How do you grip a surface where oily side chains sit among charged ones? A binder has to cover the first kind while compensating the second for any water it displaces. That is the problem posed by our target, the lysozyme inhibitor LprI N-terminal domain-containing protein from Campylobacter.

Here is the target: MKKIILTLSMLLTSTFAVDCDNAFIKAVVSMIDEPAPTRVDENSVITGATCENETLKTTFVINDSEDIKFSKFTKEQVDEFKRMQTEMLKEDFCSSKNPLIDKASWIYNYENGKNFTVINLTKEDCK

And here is our starting nanobody: QVQLQESGGGLVQPGGSLRLSCAASGFISGNTLMSWVRQAPGEGREWVSSIIVRPGKTYYDDSVKGRFTIARDNVKNTLYLLMDSLKSDDTAVYYCTTAEFIGGSVRLNWVWGQGTQVTVSS

Here is the predicted structure of the unmutated complex.
Amino acid sequence: MKKIILTLSMLLTSTFAVDCDNAFIKAVVSMIDEPAPTRVDENSVITGATCENETLKTTFVINDSEDIKFSKFTKEQVDEFKRMQTEMLKEDFCSSKNPLIDKASWIYNYENGKNFTVINLTKEDCK
Amino acid sequence: QVQLQESGGGLVQPGGSLRLSCAASGFISGNTLMSWVRQAPGEGREWVSSIIVRPGKTYYDDSVKGRFTIARDNVKNTLYLLMDSLKSDDTAVYYCTTAEFIGGSVRLNWVWGQGTQVTVSS
Repeated sequence: MKKIILTLSMLLTSTFAVDCDNAFIKAVVSMIDEPAPTRVDENSVITGATCENETLKTTFVINDSEDIKFSKFTKEQVDEFKRMQTEMLKEDFCSSKNPLIDKASWIYNYENGKNFTVINLTKEDCK
Repeated sequence: QVQLQESGGGLVQPGGSLRLSCAASGFISGNTLMSWVRQAPGEGREWVSSIIVRPGKTYYDDSVKGRFTIARDNVKNTLYLLMDSLKSDDTAVYYCTTAEFIGGSVRLNWVWGQGTQVTVSS
């Protein structure tokens, strides 16, 4: 009986829920937002970060390059980008080393401001 | 990859002081958030304090403001937590952690130390 209670206690100490009023979350937002705009690669720029609705949000602009014309992507190509990018983002987001951020969004917009795609993750997505 | 080793924990009376150290081996970039996080028995992890390596801006949980000071020694590559006016509620394992942006992927690569025990008891 005592061992069962201890096991349940350990399960209850798993993750830190995002709270936009928390100074830690404000520090993370500041670290991303203050240096923006930040060039990620030849096709993307971080334009900012916020915390809204208990979610850490990062915003990107996706631009065309010589090699990739994102402005000409079909719906199928956008969906494939979302699938591949989600797999990459889940690697770090779902890591056991990340107990402190449990809800996040990555918002990708075209240069003209129209939405390209949005990726949303919660710790439930880590299964 | 960076490795972190905490030290300086121990048993102290209420009202006492301790200085925790976190020695980092490996390169710490300016785009790194260094933090202290604590965990009391049977409780979730609780963030305590952070410093952004460049430009050195500091952040504190309200429960420790005015009592705790986070500081970094760039030469020794060591993070400190100076704890004053300790209370029984400060009893916990204290972890040092870093979060760094990896290249341009906008993800936080977390590294954690193994922790140092702080016990505040009369």

Every structure and binding change here is computed, not measured. Numbering runs sequentially along each chain, with no antibody scheme. Each mutant is built on the current lead, the best nanobody so far.

## Positions 55 and 103

Carrying proline 55 to asparagine and glycine 103 to isoleucine, the modelled complex appears far more stable than the starting one. Neither original residue has a steady partner. Now Asn55, in CDR2, hydrogen-bonds to target Glu34, and Ile103, in CDR3, rests against target strand residues Thr38 and Val40. Among other gains, binder Arg54 bonds to the backbone of target Met31. We cannot divide the credit, and both replacements go forward.

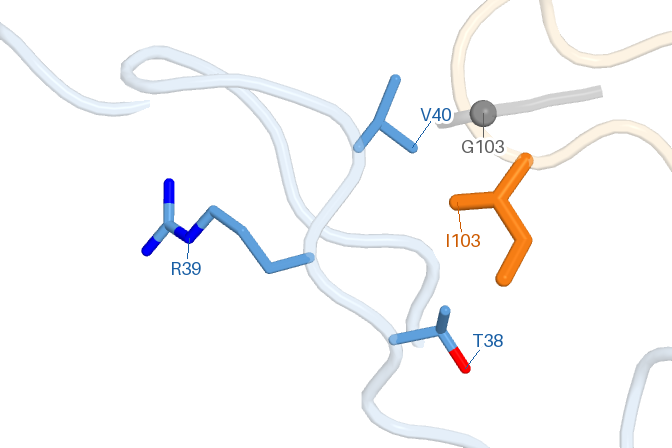
Glycine 103 to isoleucine beside target Thr38, Arg39 and Val40, with the old residue gray, the new one orange and the target blue. Only one of the repeated predictions is pictured each time, with dashes for its possible hydrogen bonds; only those that persist from model to model count as bonds in the text.

## Position 54

Relative to the current lead, arginine 54 to tyrosine is predicted to disfavor complex formation. Besides its backbone bond to target Met31, arginine forms a salt bridge with target Glu34 and leans on neighboring Pro35. Tyrosine only grazes them, probably because a neutral ring lacks arginine's charge and flexible reach. We keep arginine.

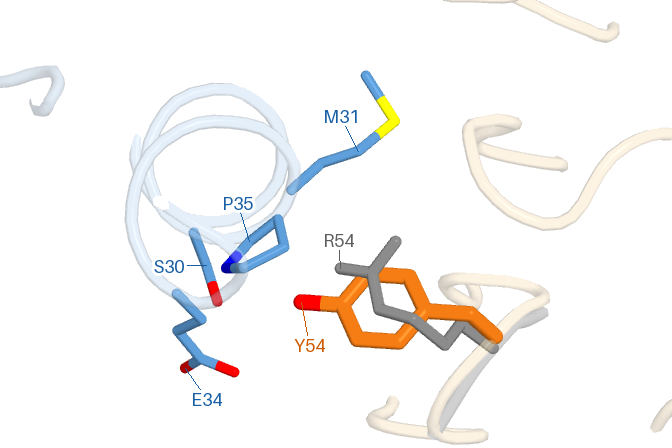
Arginine 54 to tyrosine, with target Ser30, Met31, Glu34 and Pro35.

## Position 108

Under leucine 108 to lysine, the interface is expected to become neither stronger nor weaker. This CDR3 residue keeps its backbone hydrogen bond to target Asp92 and adds a salt bridge to it. The cost of desolvating lysine may cancel that gain, though contacts also come and go elsewhere. Leucine stays.

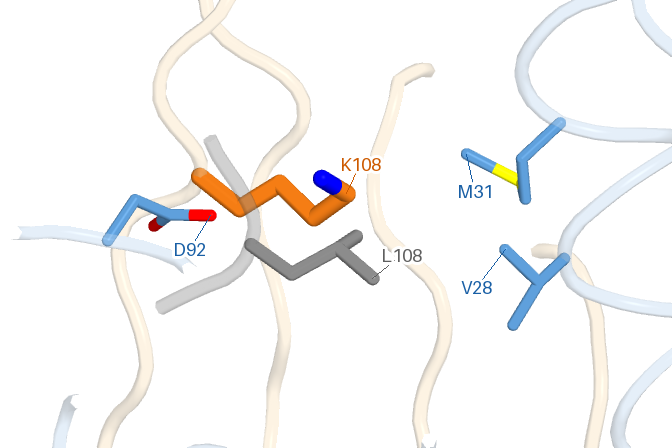
Leucine 108 to lysine, with target Val28, Met31 and Asp92.

## Positions 54 and 55

Where we change arginine 54 to asparagine and asparagine 55 to histidine, predicted affinity slips. Histidine preserves the hydrogen bond to target Glu34, but the short Asn54 finds no lasting partner. Losing arginine is the likely cause, although this pair cannot establish that. Neither replacement is kept.

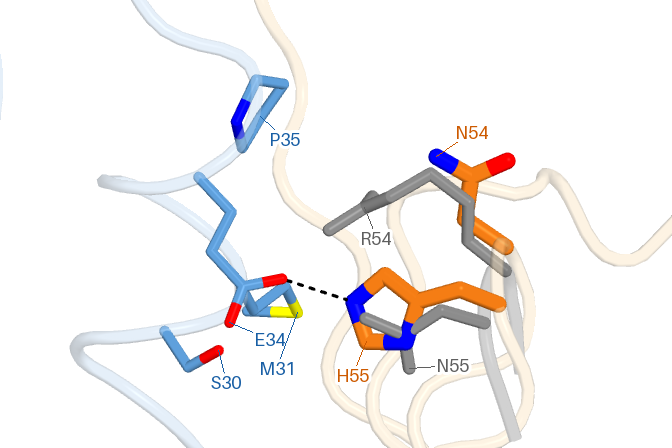
Arginine 54 to asparagine and asparagine 55 to histidine, near target Met31, Glu34 and Pro35.

## Position 54 again

With arginine 54 to glutamine, computed affinity moves downward. Glutamine can donate hydrogen bonds, yet it holds none of arginine's contacts. Polarity alone apparently is not enough beside target Glu34, and the current lead stands.

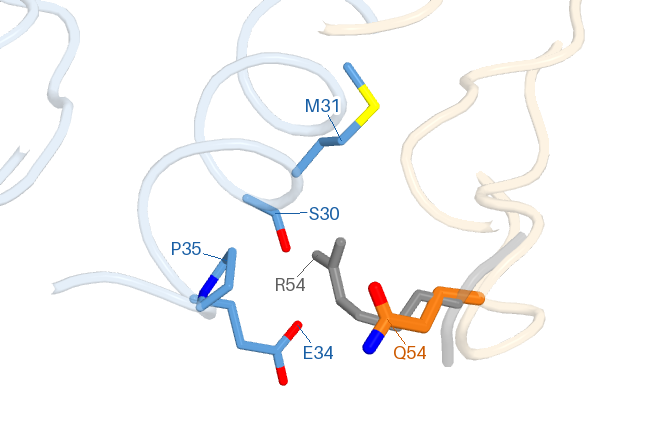
Arginine 54 to glutamine, with target Ser30, Met31, Glu34 and Pro35.

## Position 108 again

Next comes leucine 108 to aspartate, and predicted binding deteriorates. The backbone hydrogen bond to target Asp92 disappears, and the nanobody shifts on the target. Repulsion between neighboring carboxylates is a reasonable explanation, and it fits the tolerance for lysine. We retain leucine.

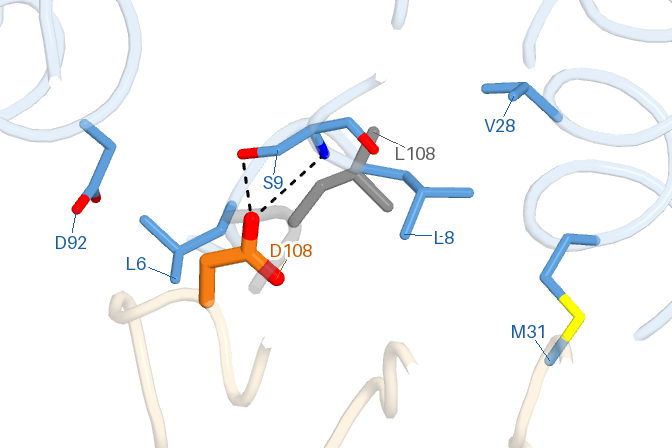
Leucine 108 to aspartate, with target residues including Val28, Met31 and Asp92.

## Positions 104 and 110

With glycine 104 to phenylalanine and tryptophan 110 to glutamine, the modelled complex looks far less stable than the current lead's. Binder Gly104 only brushes target Val40, whereas Trp110 lies against target Phe24, Lys97, Asn98 and Leu100. The mutant cannot be placed reliably, so its contacts are unknown. Removing the broad ring could hurt, as could crowding the loop with phenylalanine. We take neither forward.

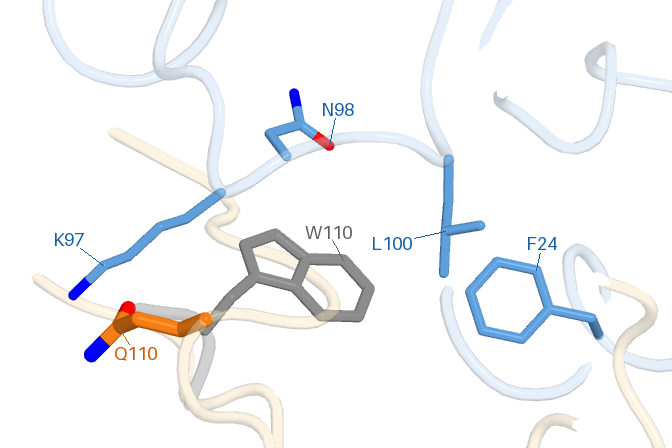
Tryptophan 110 to glutamine, overlaid on the current lead's pose, with target Phe24, Lys97, Asn98 and Leu100.

## Position 106

Compared with the current lead, valine 106 to glycine is predicted to favor complex formation greatly. Valine sits against target Val40 and Phe60. Glycine gives that up, but its backbone hydrogen-bonds to the target's Trp106. Binder Ser105 and Arg107 also settle against the target helix at Met88, with Arg107 reaching target Leu89. Removing the branched side chain may let CDR3 fit more closely. Although some contacts go, including binder Asn55's bond to target Glu34, this becomes the current lead.

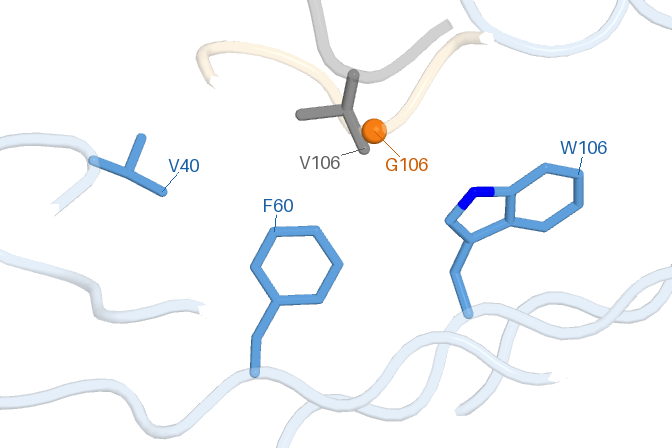
Valine 106 to glycine, with target Val40, Phe60 and Trp106.

## Position 104

Under glycine 104 to arginine, the computed interface is about as strong as before. Glycine skims target Val40, and arginine merely skims both that residue and Asp41, forming no salt bridge. Binder Asn55 regains its bond to target Glu34 without evident benefit. Glycine stays.

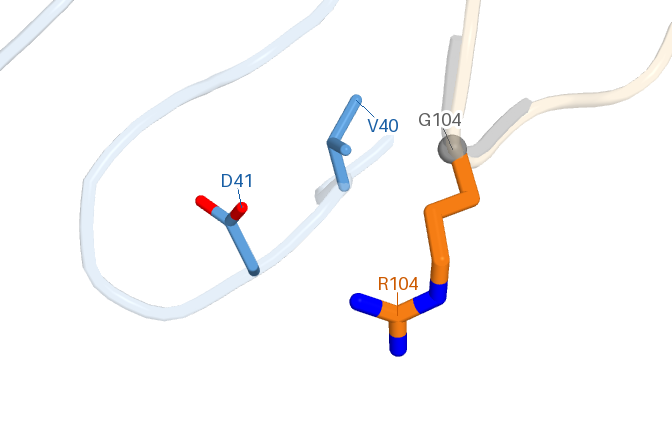
Glycine 104 to arginine, with target Val40 and Asp41.

## Position 99

When we change alanine 99 to leucine, predicted affinity climbs. Alanine lightly touches target Met31; leucine extends toward target Phe24, Val28 and Ile101 too, still with only light contact. It plausibly fills spare room over this hydrophobic patch. Elsewhere, binder Trp110 gains a hydrogen bond to target Asn98, while binder Arg107 leaves target Leu89. Leucine joins the current lead.

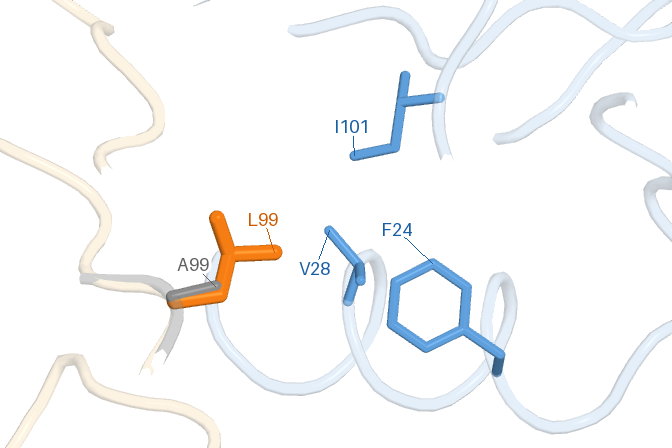
Alanine 99 to leucine, with target Phe24, Val28 and Ile101.

## Positions 54 and 101

Under arginine 54 to isoleucine and phenylalanine 101 to asparagine, modelled affinity falls. Isoleucine loses arginine's contacts. Binder Phe101 spans target Ile32, Ile46 and Thr58, while the smaller, polar asparagine keeps only Ile32. Binder Gly106 also loses its backbone bond. Either replacement could be responsible, and both are dropped.

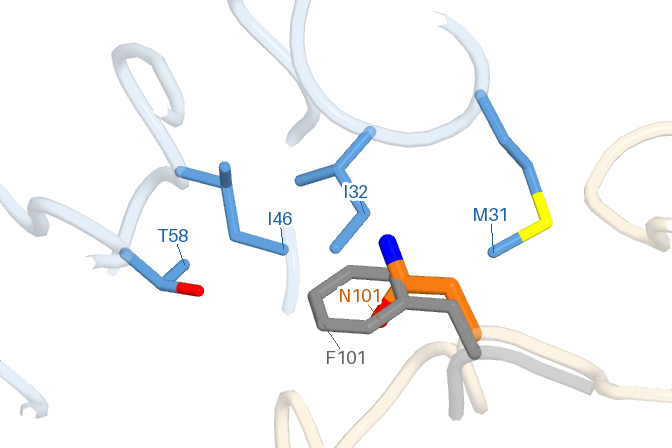
Phenylalanine 101 to asparagine, with target Met31, Ile32, Ile46 and Thr58.

## Position 105

Now take serine 105 to glycine: predicted binding persists essentially unchanged. Serine's contact with target Met88 loosens into glancing touches around that helix and nearby aromatic residues. This side chain seems to contribute little, and the current lead stays as it is.

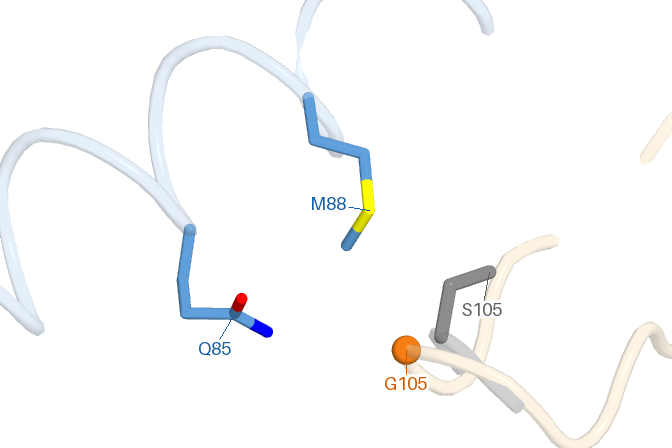
Serine 105 to glycine, with target Gln85 and Met88.

## Position 59

Carrying tyrosine 59 to tryptophan, the computed complex appears about as stable as the current lead's. This CDR2 tyrosine rests on target Ala27 and hydrogen-bonds to target Ser30. Tryptophan covers both, along with target Lys26, but gives up the bond. That looks like an even trade, and tyrosine remains.

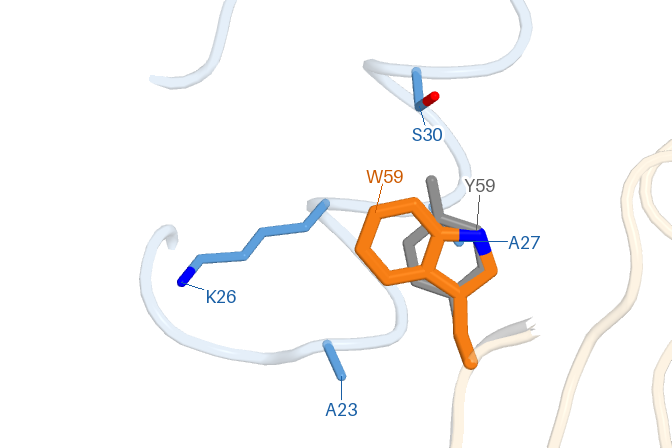
Tyrosine 59 to tryptophan, with target Ala23, Lys26, Ala27 and Ser30.

## Positions 99 and 107

Against the current lead, leucine 99 to lysine with arginine 107 to histidine is predicted to disfavor complex formation strongly. Arginine lies against target Met88 and pairs with target Asp92; histidine holds neither. Lysine now makes a salt bridge to that aspartate, and the binder changes position. Putting a charge where leucine faced oily residues may be costly, as may losing arginine, but we cannot separate the two. Neither replacement is kept.

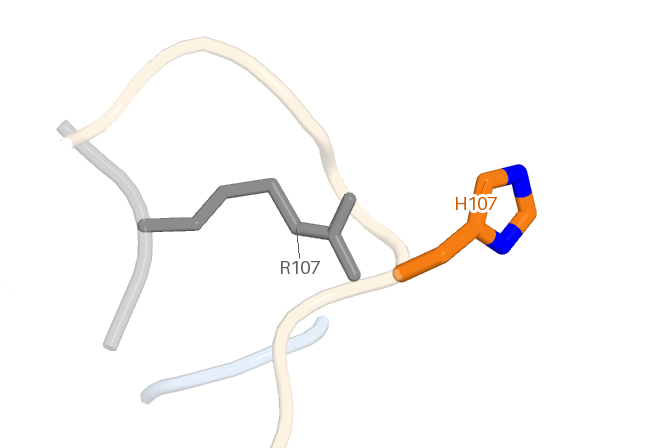
Arginine 107 to histidine, with the earlier binder overlaid on the new pose and no target residue near enough to draw.

## Back to position 108

Under leucine 108 to glutamine, the interface is expected to become far weaker. In the current lead, leucine lightly touches target Met31, Ile32, Leu56, Asp92 and Ile101, a mostly nonpolar setting. Glutamine makes a backbone bond to target Asp92, but binder Gly106 loses its own bond, and binder Phe101 and Trp110 lose some packing. Perhaps this setting penalizes polar groups, which lysine offset in an earlier lead through its hydrocarbon stem and salt bridge. Leucine stays.

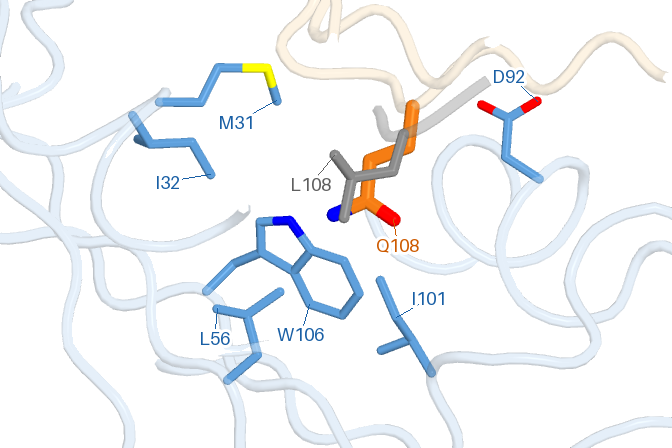
Leucine 108 to glutamine, with target Met31, Ile32, Leu56, Asp92, Ile101 and Trp106.

## What this target asks for

The best of the series combines proline 55 to asparagine, alanine 99 to leucine, glycine 103 to isoleucine and valine 106 to glycine. It is predicted to bind far better than the start, through a confidently modelled interface.

Here is its sequence: QVQLQESGGGLVQPGGSLRLSCAASGFISGNTLMSWVRQAPGEGREWVSSIIVRNGKTYYDDSVKGRFTIARDNVKNTLYLLMDSLKSDDTAVYYCTTLEFIIGSGRLNWVWGQGTQVTVSS

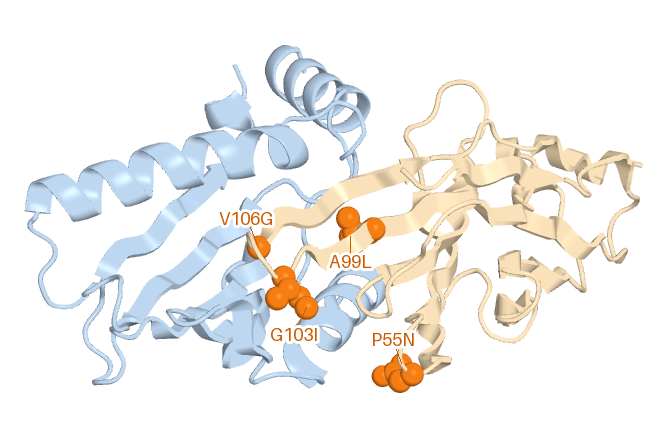
The whole final complex, with the target pale blue, the binder pale orange and side chains that differ from the start as orange spheres.

The predictions favor a binder that covers the target's oily surface with aromatic and aliphatic side chains. Binder Leu33, Trp47, Ile52 and Tyr59 line the target helix bearing Phe24 and Met31. Binder Phe101 and Ile103 reach the strands, and its Trp110 and Trp112 cover the loop around target Lys97. Leucine suits binder positions 99 and 108, however light their contacts look, and glycine at 106 seems to let the backbone itself engage.

For the target's acids, the predictions favor long, positive partners: binder Arg54 for Glu34 and, on less direct evidence, Arg107 for Asp92. Binder positions 59, 104 and 105 accept the single replacements tried, without gain. What the predictions advise against is a neutral residue at 54, aspartate or glutamine at 108, and, more tentatively because they come in pairs, polar replacements at 99, 101 and 110.